User: What chemical problem does this site pose for a binder?

Reply: The target, an EthD family reductase from Spongiibacter, offers loops and helices where acidic, basic, amide and hydrophobic side chains lie close together. A binder has to cover the greasy parts without stranding polar groups away from water.

User: Here are the sequences, with the nanobody numbered sequentially rather than by an antibody scheme.

Target: MIKVSISYFRSDDGCFDHDYYLSTHIPMVKEVLGDVCVRCEIDKGMFGAKSEQQAEVVAAVQLYVTSVDDFNEKFSVAQKAIIRDIKNYTNIMPSMQFSEVVSL

Starting nanobody: DVQLQESGGGLVQAGGSLRLSCAASGSALKDYLVGWWRQAPGKEREFVARIFPTGKIQLADSVKGRFTISIDSAENTLALQMNRLKPEDTAVYYCFAFDGINYWGQGTQVTVSS

This is the structural model for those sequences.
Amino acid sequence: MIKVSISYFRSDDGCFDHDYYLSTHIPMVKEVLGDVCVRCEIDKGMFGAKSEQQAEVVAAVQLYVTSVDDFNEKFSVAQKAIIRDIKNYTNIMPSMQFSEVVSL
Amino acid sequence: DVQLQESGGGLVQAGGSLRLSCAASGSALKDYLVGWWRQAPGKEREFVARIFPTGKIQLADSVKGRFTISIDSAENTLALQMNRLKPEDTAVYYCFAFDGINYWGQGTQVTVSS
């Protein structure tokens, strides 16, 4: 199983509208991916290892997808629209990586 | 690209008002995530107010009910109306815009005397 991890790292100047991300942006991404996305987990950062520490990751999504090629095929068609939507909820550019899920 | 220029800072007595303006050139502000940040001496820069391209407005808790943020599309300016000013509002105020790239003004000083 392939996982696409998308993370928004805390910055001094960063802002993040979690309501828009959850209600508008992620649904748009899931519509683009269709059956390629088999599972989606959306995270809101709480705090670091101790409760007085700010979270390093403000927001994240984990997309479980059928394959890297399937994801890239769907994503490439809508990439410009997805990137253009970022300014509607944040000024933080996300980090993206692919991972193989090797254990549950 | 967008270029940002702040104006309207100055010295004001506590309880007074100031209106900051940020003139933009090169691109229309309505298509940007825009806002105001401030930095007091010896402190980290802090969020004051922002407008998303959707029209949604957010204000820092410390300024809610006292500050108002707006865009004048005809003049292509971002404004911050600051009422009931407190000495704690003393800072350099920065205009900010984002479209995938961050753009910052040079800042304007606001000083609130008791």

Reply: All structures and binding effects here are computed, reflecting a model's judgment of the interface rather than a measurement. Each mutant is built on and compared with the working design, the best so far.

User: What does F98D/N102Q do to the nanobody?

Reply: Predicted binding is sharply reduced. The binder's Phe98, in CDR3, lies against target Lys87, Asn91 and Met93, while Asn102 has no steady contact. The mutant has no reliable placement. Trading a broad ring for a small charge is the likelier cause, though the swaps are not separated.

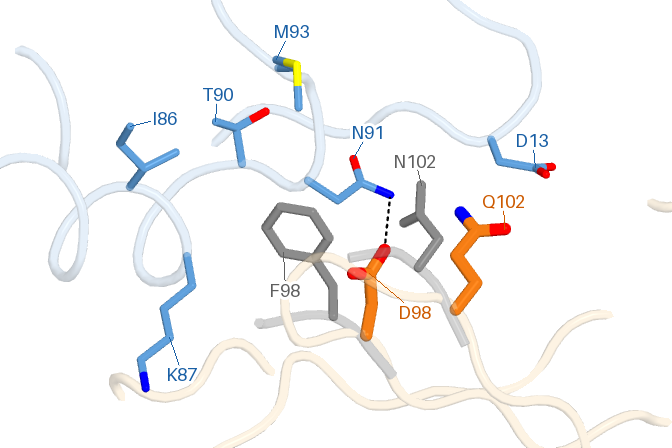
F98D/N102Q near target Lys87, Asn91 and Met93, with old side chains gray, new ones orange and target residues blue. In every panel, a dashed line is a polar contact in that particular model; a bond that most other predictions lack is treated as absent in the text.

User: And L33K/P53L/F98M?

Reply: It underperforms badly in silico, with no dependable pose. The binder's Leu33 in CDR1 touches target Asn91, and Pro53 in CDR2 touches target Lys87. The swaps add a charge, release proline's backbone constraint and make residue 98 flexible; any could be responsible.

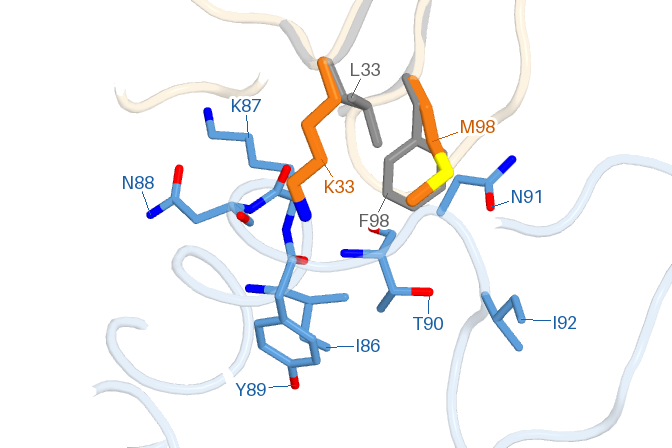
F98M and L33K overlaid on the earlier pose, near target Lys87 and Asn91.

User: How about P53Y/F98D?

Reply: Predicted binding falls steeply, and the docking becomes uncertain. Both original residues touch target Lys87. Aspartate could in principle pair with that lysine, but it cannot replace a ring's nonpolar surface, and tyrosine may crowd proline's spot.

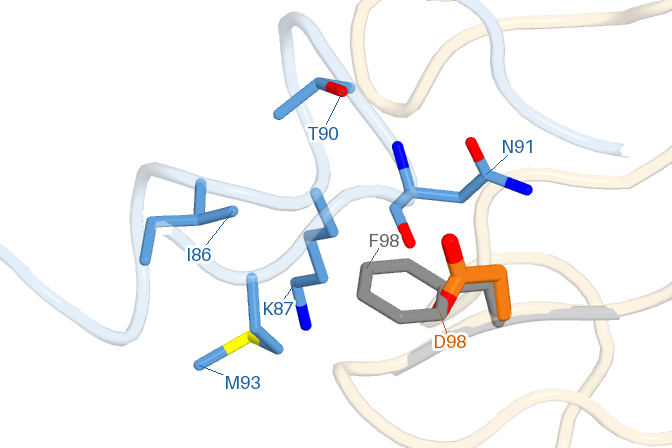
F98D overlaid on the earlier pose, beside target Lys87 and Met93.

User: What happens with F52N/P53I/F98Y?

Reply: Modelled binding is greatly reduced, with no settled pose. The binder's Phe52 in CDR2 rests on target Asn88 and Tyr89, a helical surface that asparagine would cover less well. With Pro53 also replaced, the added hydroxyl at 98 cannot be judged alone.

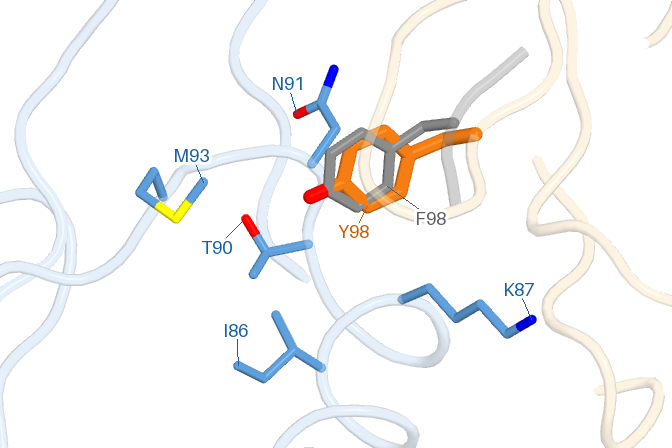
F98Y beside target Lys87, Asn91 and Met93.

User: L33R/K56F/F98G?

Reply: This mutant heavily underperforms in silico and cannot be placed with confidence. The binder's Lys56 in CDR2 forms a salt bridge with target Asp17, which phenylalanine cannot do. Glycine also removes the side chain at 98, and arginine puts a charge where Leu33 meets target Asn91.

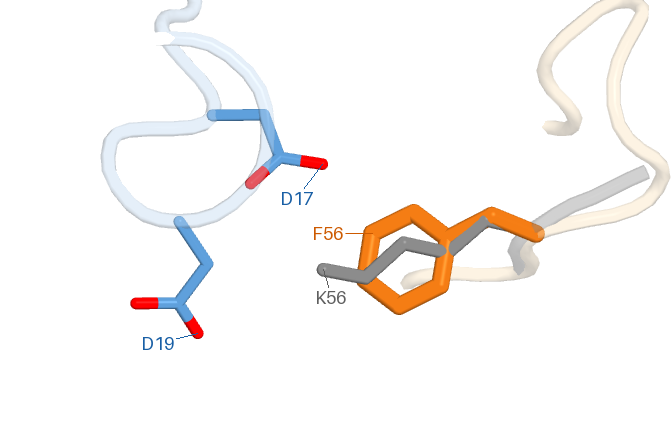
K56F overlaid on the earlier pose, near target Asp17 and Asp19.

User: What about F52Y?

Reply: Predicted binding is improved. Tyr52 keeps the ring's contacts with target Asn88 and Tyr89 and also reaches Cys15 and Asp17 on a target loop. The hydroxyl plausibly suits that polar edge, although no hydrogen bond is established. The working design now carries F52Y.

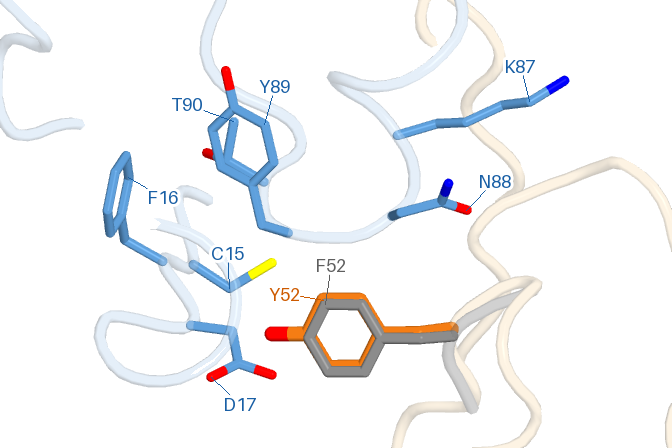
F52Y among target Cys15, Asp17, Asn88 and Tyr89.

User: What does R50W/F98T do?

Reply: Computed binding drops a long way, leaving no trustworthy pose. The binder's Arg50 in CDR2 lies against target Cys15, where a rigid indole may fit worse than a flexible chain. Threonine is probably too short to span target Lys87, Asn91 and Met93 as Phe98 does.

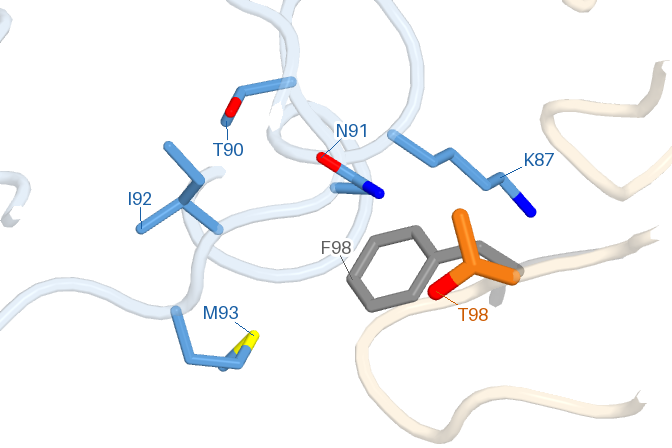
F98T overlaid on the earlier pose, near target Lys87, Asn91 and Met93.

User: And Y52K/F98W?

Reply: It underperforms by a wide margin in silico, and its position is unresolved. Lysine might complement target Asp17, but it gives up the ring that covers Asn88 and Tyr89. Tryptophan keeps residue 98 aromatic, yet may be too bulky.

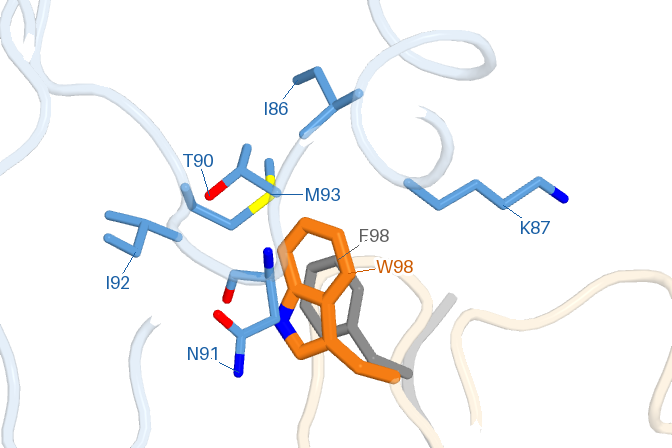
F98W overlaid on the earlier pose, near target Lys87, Asn91 and Met93.

User: How does R50P fare?

Reply: Predicted binding is strongly reduced by this single swap, with no reliable docking. Beyond removing the side chain that meets target Cys15, proline may distort the strand leading into CDR2, so the contact's own worth stays unclear.

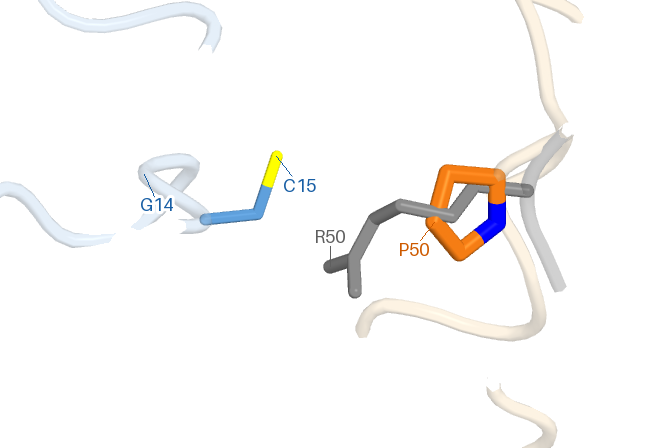
R50P overlaid on the earlier pose, near target Gly14 and Cys15.

User: D31A/L33G/K56D?

Reply: Modelled binding is far weaker, and no convincing pose emerges. The binder's Asp31 in CDR1 makes a backbone hydrogen bond to target Lys87, which alanine could in principle keep. More suspect are glycine, which strips Leu33's cover from target Thr90 and Asn91, and Asp56, which would repel target Asp17.

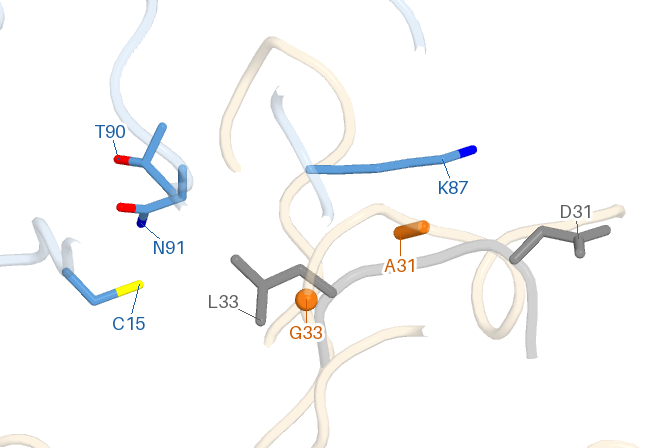
L33G and D31A overlaid on the earlier pose, near target Lys87, Thr90 and Asn91.

User: What about T54L/F96T?

Reply: The pair underperforms severely in silico, with an uncertain placement. The binder's Thr54 in CDR2 sits against target Tyr20 and Asn88, and Phe96 in CDR3 against target Asn91. Leucine may overfill the first spot, or threonine underfill the second.

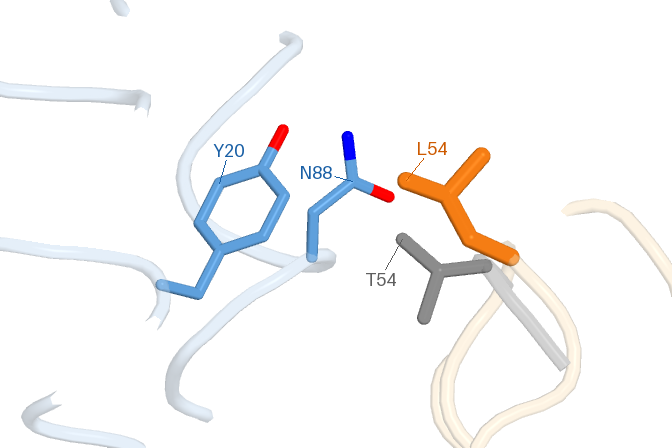
T54L overlaid on the earlier pose, near target Tyr20 and Asn88.

User: And D31L/R50F/P53M?

Reply: Predicted binding is much reduced, and the model cannot settle on a pose. The original residues meet target Lys87, Cys15 and Asn88. Removing two charges and a rigid proline makes the surface greasier, but perhaps a poorer match in shape and polarity.

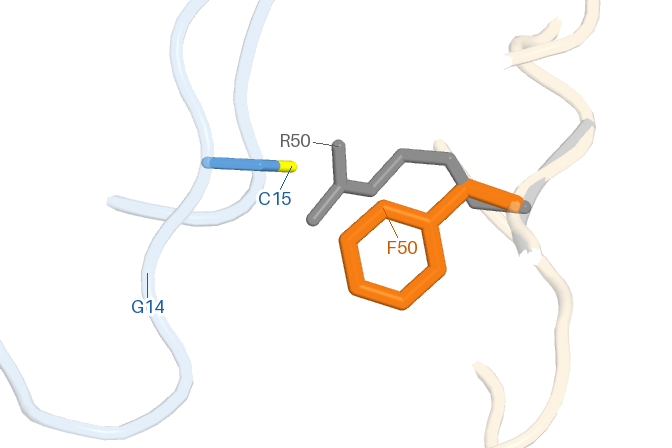
R50F overlaid on the earlier pose, near target Gly14 and Cys15.

User: What does D31N/G100L do?

Reply: It outperforms the working design by a wide margin in silico. In CDR3, Gly100 only grazes target Met93, whereas Leu100 lies against both Ile83 and Met93. Asn31 keeps the backbone hydrogen bond to target Lys87, and the binder's unchanged Asp99 gains a salt bridge to that lysine. Covering the hydrophobic patch is an appealing explanation, but neither swap is tested alone. Both are carried forward.

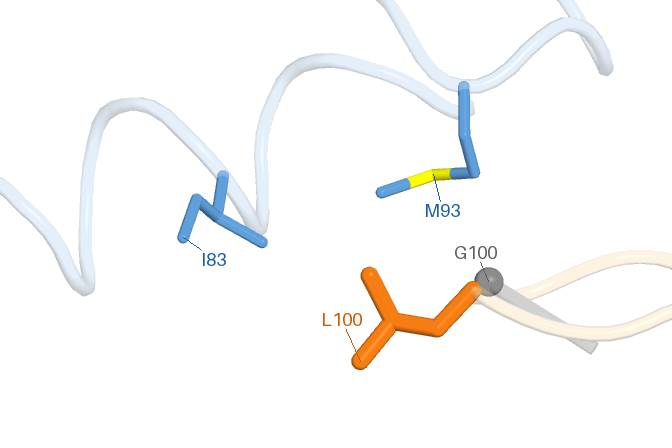
G100L beside target Ile83 and Met93.

User: How about Y52H/K56V/L100D?

Reply: Predicted binding falls drastically, with no dependable pose. Histidine shrinks the ring at 52, valine cannot form the salt bridge to target Asp17, and aspartate brings a charge to nonpolar target Ile83 and Met93. Each could contribute.

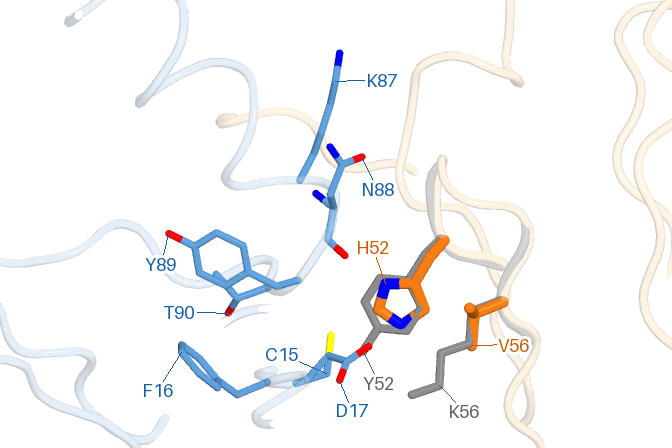
Y52H and K56V overlaid on the earlier pose, near target Asp17, Asn88 and Tyr89.

User: K30R/Y52F/I101R?

Reply: Predicted binding is essentially unchanged. Binder positions 30 in CDR1 and 101 in CDR3 have no steady contact before or after. Phe52 keeps target Cys15, Asn88 and Tyr89 but loses Asp17, and the binder's Leu33 loses target Thr90. Either the hydroxyl matters less here or the arginines offset its loss. The working design stands.

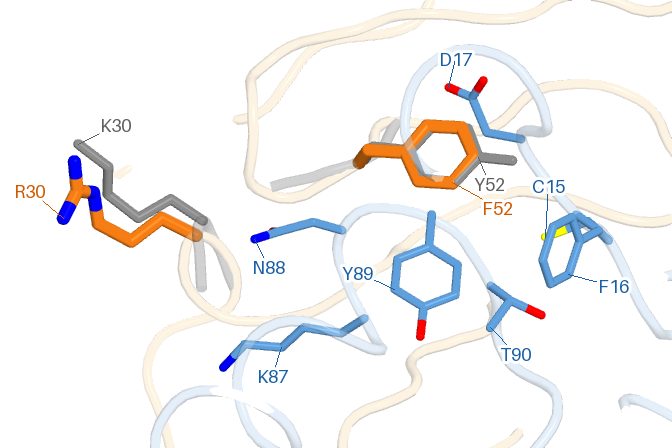
Y52F and K30R, with target Cys15, Asp17, Asn88 and Tyr89.

User: And K30R alone?

Reply: It performs about equally in silico and is not kept. One positive side chain replaces another, with neither steadily touching the target. A salt bridge between the binder's framework Arg45 and target Asp13 disappears at no evident cost.

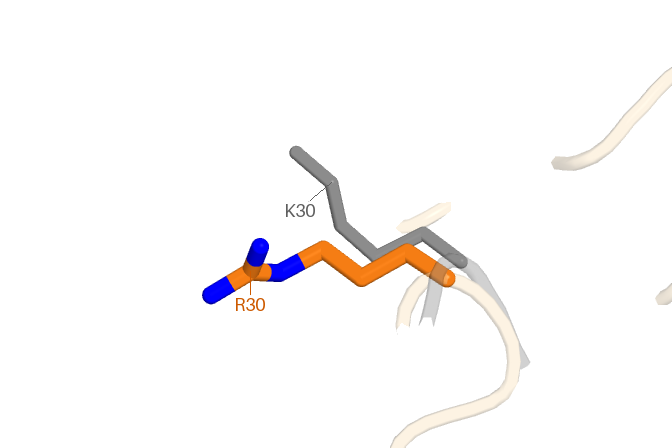
K30R, with no target residue close enough to draw.

User: What happens with L33E?

Reply: Modelled binding is sharply reduced, and the docking is no longer reliable. Leu33 rests against target Thr90 and Asn91, which are polar, yet glutamate is a poor substitute. The position probably needs uncharged bulk, which also fits the earlier mutants with lysine, arginine or glycine there.

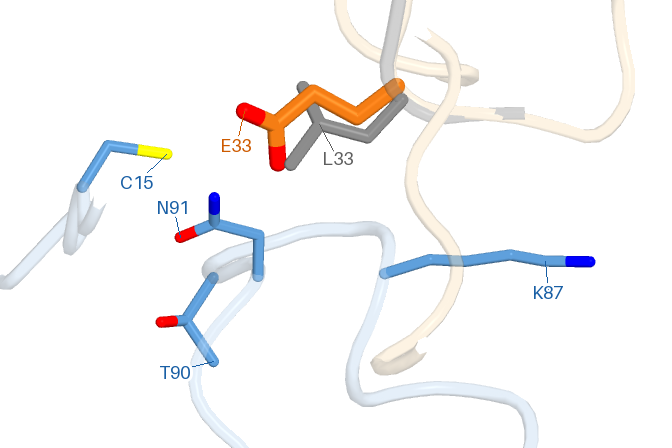
L33E overlaid on the earlier pose, near target Thr90 and Asn91.

User: What about K30R/Q58N/I101R?

Reply: Predicted binding is improved. None of these binder positions, including 58 in CDR2, steadily touches the target before or after, so contacts do not explain the gain. K30R alone is neutral, but the other two swaps are never isolated. All three join the working design.

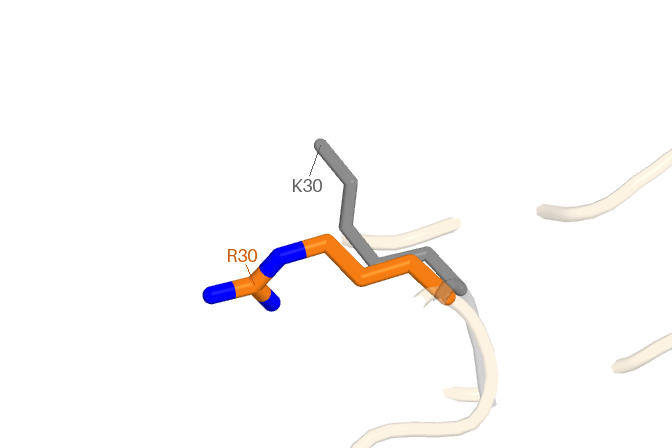
K30R, without any target residue within drawing range.

User: And Y52A/P53E/F98L?

Reply: It greatly underperforms in silico, with no credible placement. Alanine removes the ring linking the target's Cys15 loop to Asn88 and Tyr89. Glutamate replaces the rigid proline beside target Lys87, and leucine may cover less of target Ile86, Lys87, Asn91 and Met93 than Phe98 does.

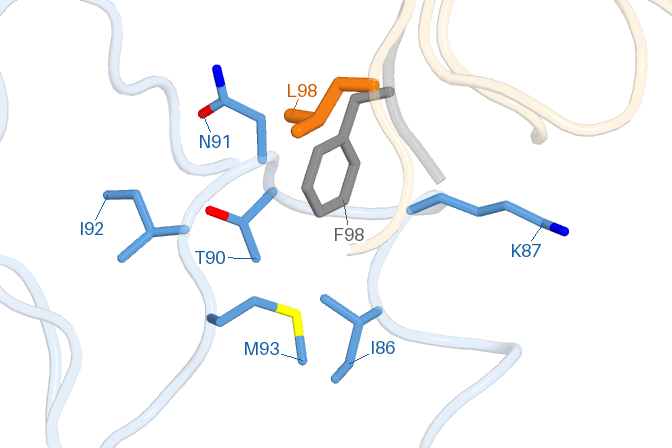
F98L overlaid on the earlier pose, near target Ile86, Lys87, Asn91 and Met93.

User: Which design comes out best overall?

Reply: The one carrying K30R/D31N/F52Y/Q58N/G100L/I101R. It far outperforms the starting nanobody in silico, with a confidently predicted interface.

Final nanobody: DVQLQESGGGLVQAGGSLRLSCAASGSALRNYLVGWWRQAPGKEREFVARIYPTGKINLADSVKGRFTISIDSAENTLALQMNRLKPEDTAVYYCFAFDLRNYWGQGTQVTVSS

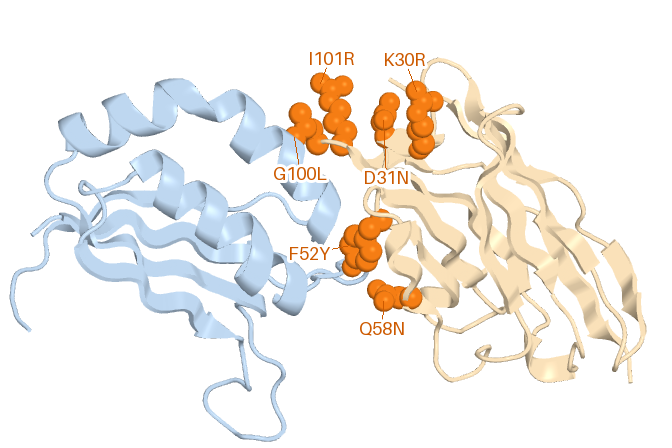
The whole final complex, with the target pale blue, the binder pale orange and side chains that differ from the start as orange spheres.

User: So what does this target want from a binder?

Reply: The predictions favor close, largely nonpolar cover over the target's stretch from Ile83 to Met93. That means the binder's Leu33 against Thr90 and Asn91, Phe96 and Phe98 around Asn91, and a hydrophobic side chain such as Leu100 on Ile83 and Met93. Binder position 52 suits an aromatic ring over Asn88 and Tyr89, with tyrosine also reaching Asp17, and compact Pro53 and Thr54 sit alongside.

Polar pairings complete the modelled interface: the binder's Lys56 with target Asp17, and its Asp99 and the backbone of residue 31 with target Lys87. Binder Arg50 meets target Cys15, and framework Trp37 and Trp104 meet target Asp13.

The clearest things to avoid are glutamate at binder position 33 and proline at 50, each costly alone in the predictions. Every mutant replacing Pro53, Lys56 or Phe98 also fares far worse in silico, though always with other swaps, so keeping those residues is prudent rather than proven necessary.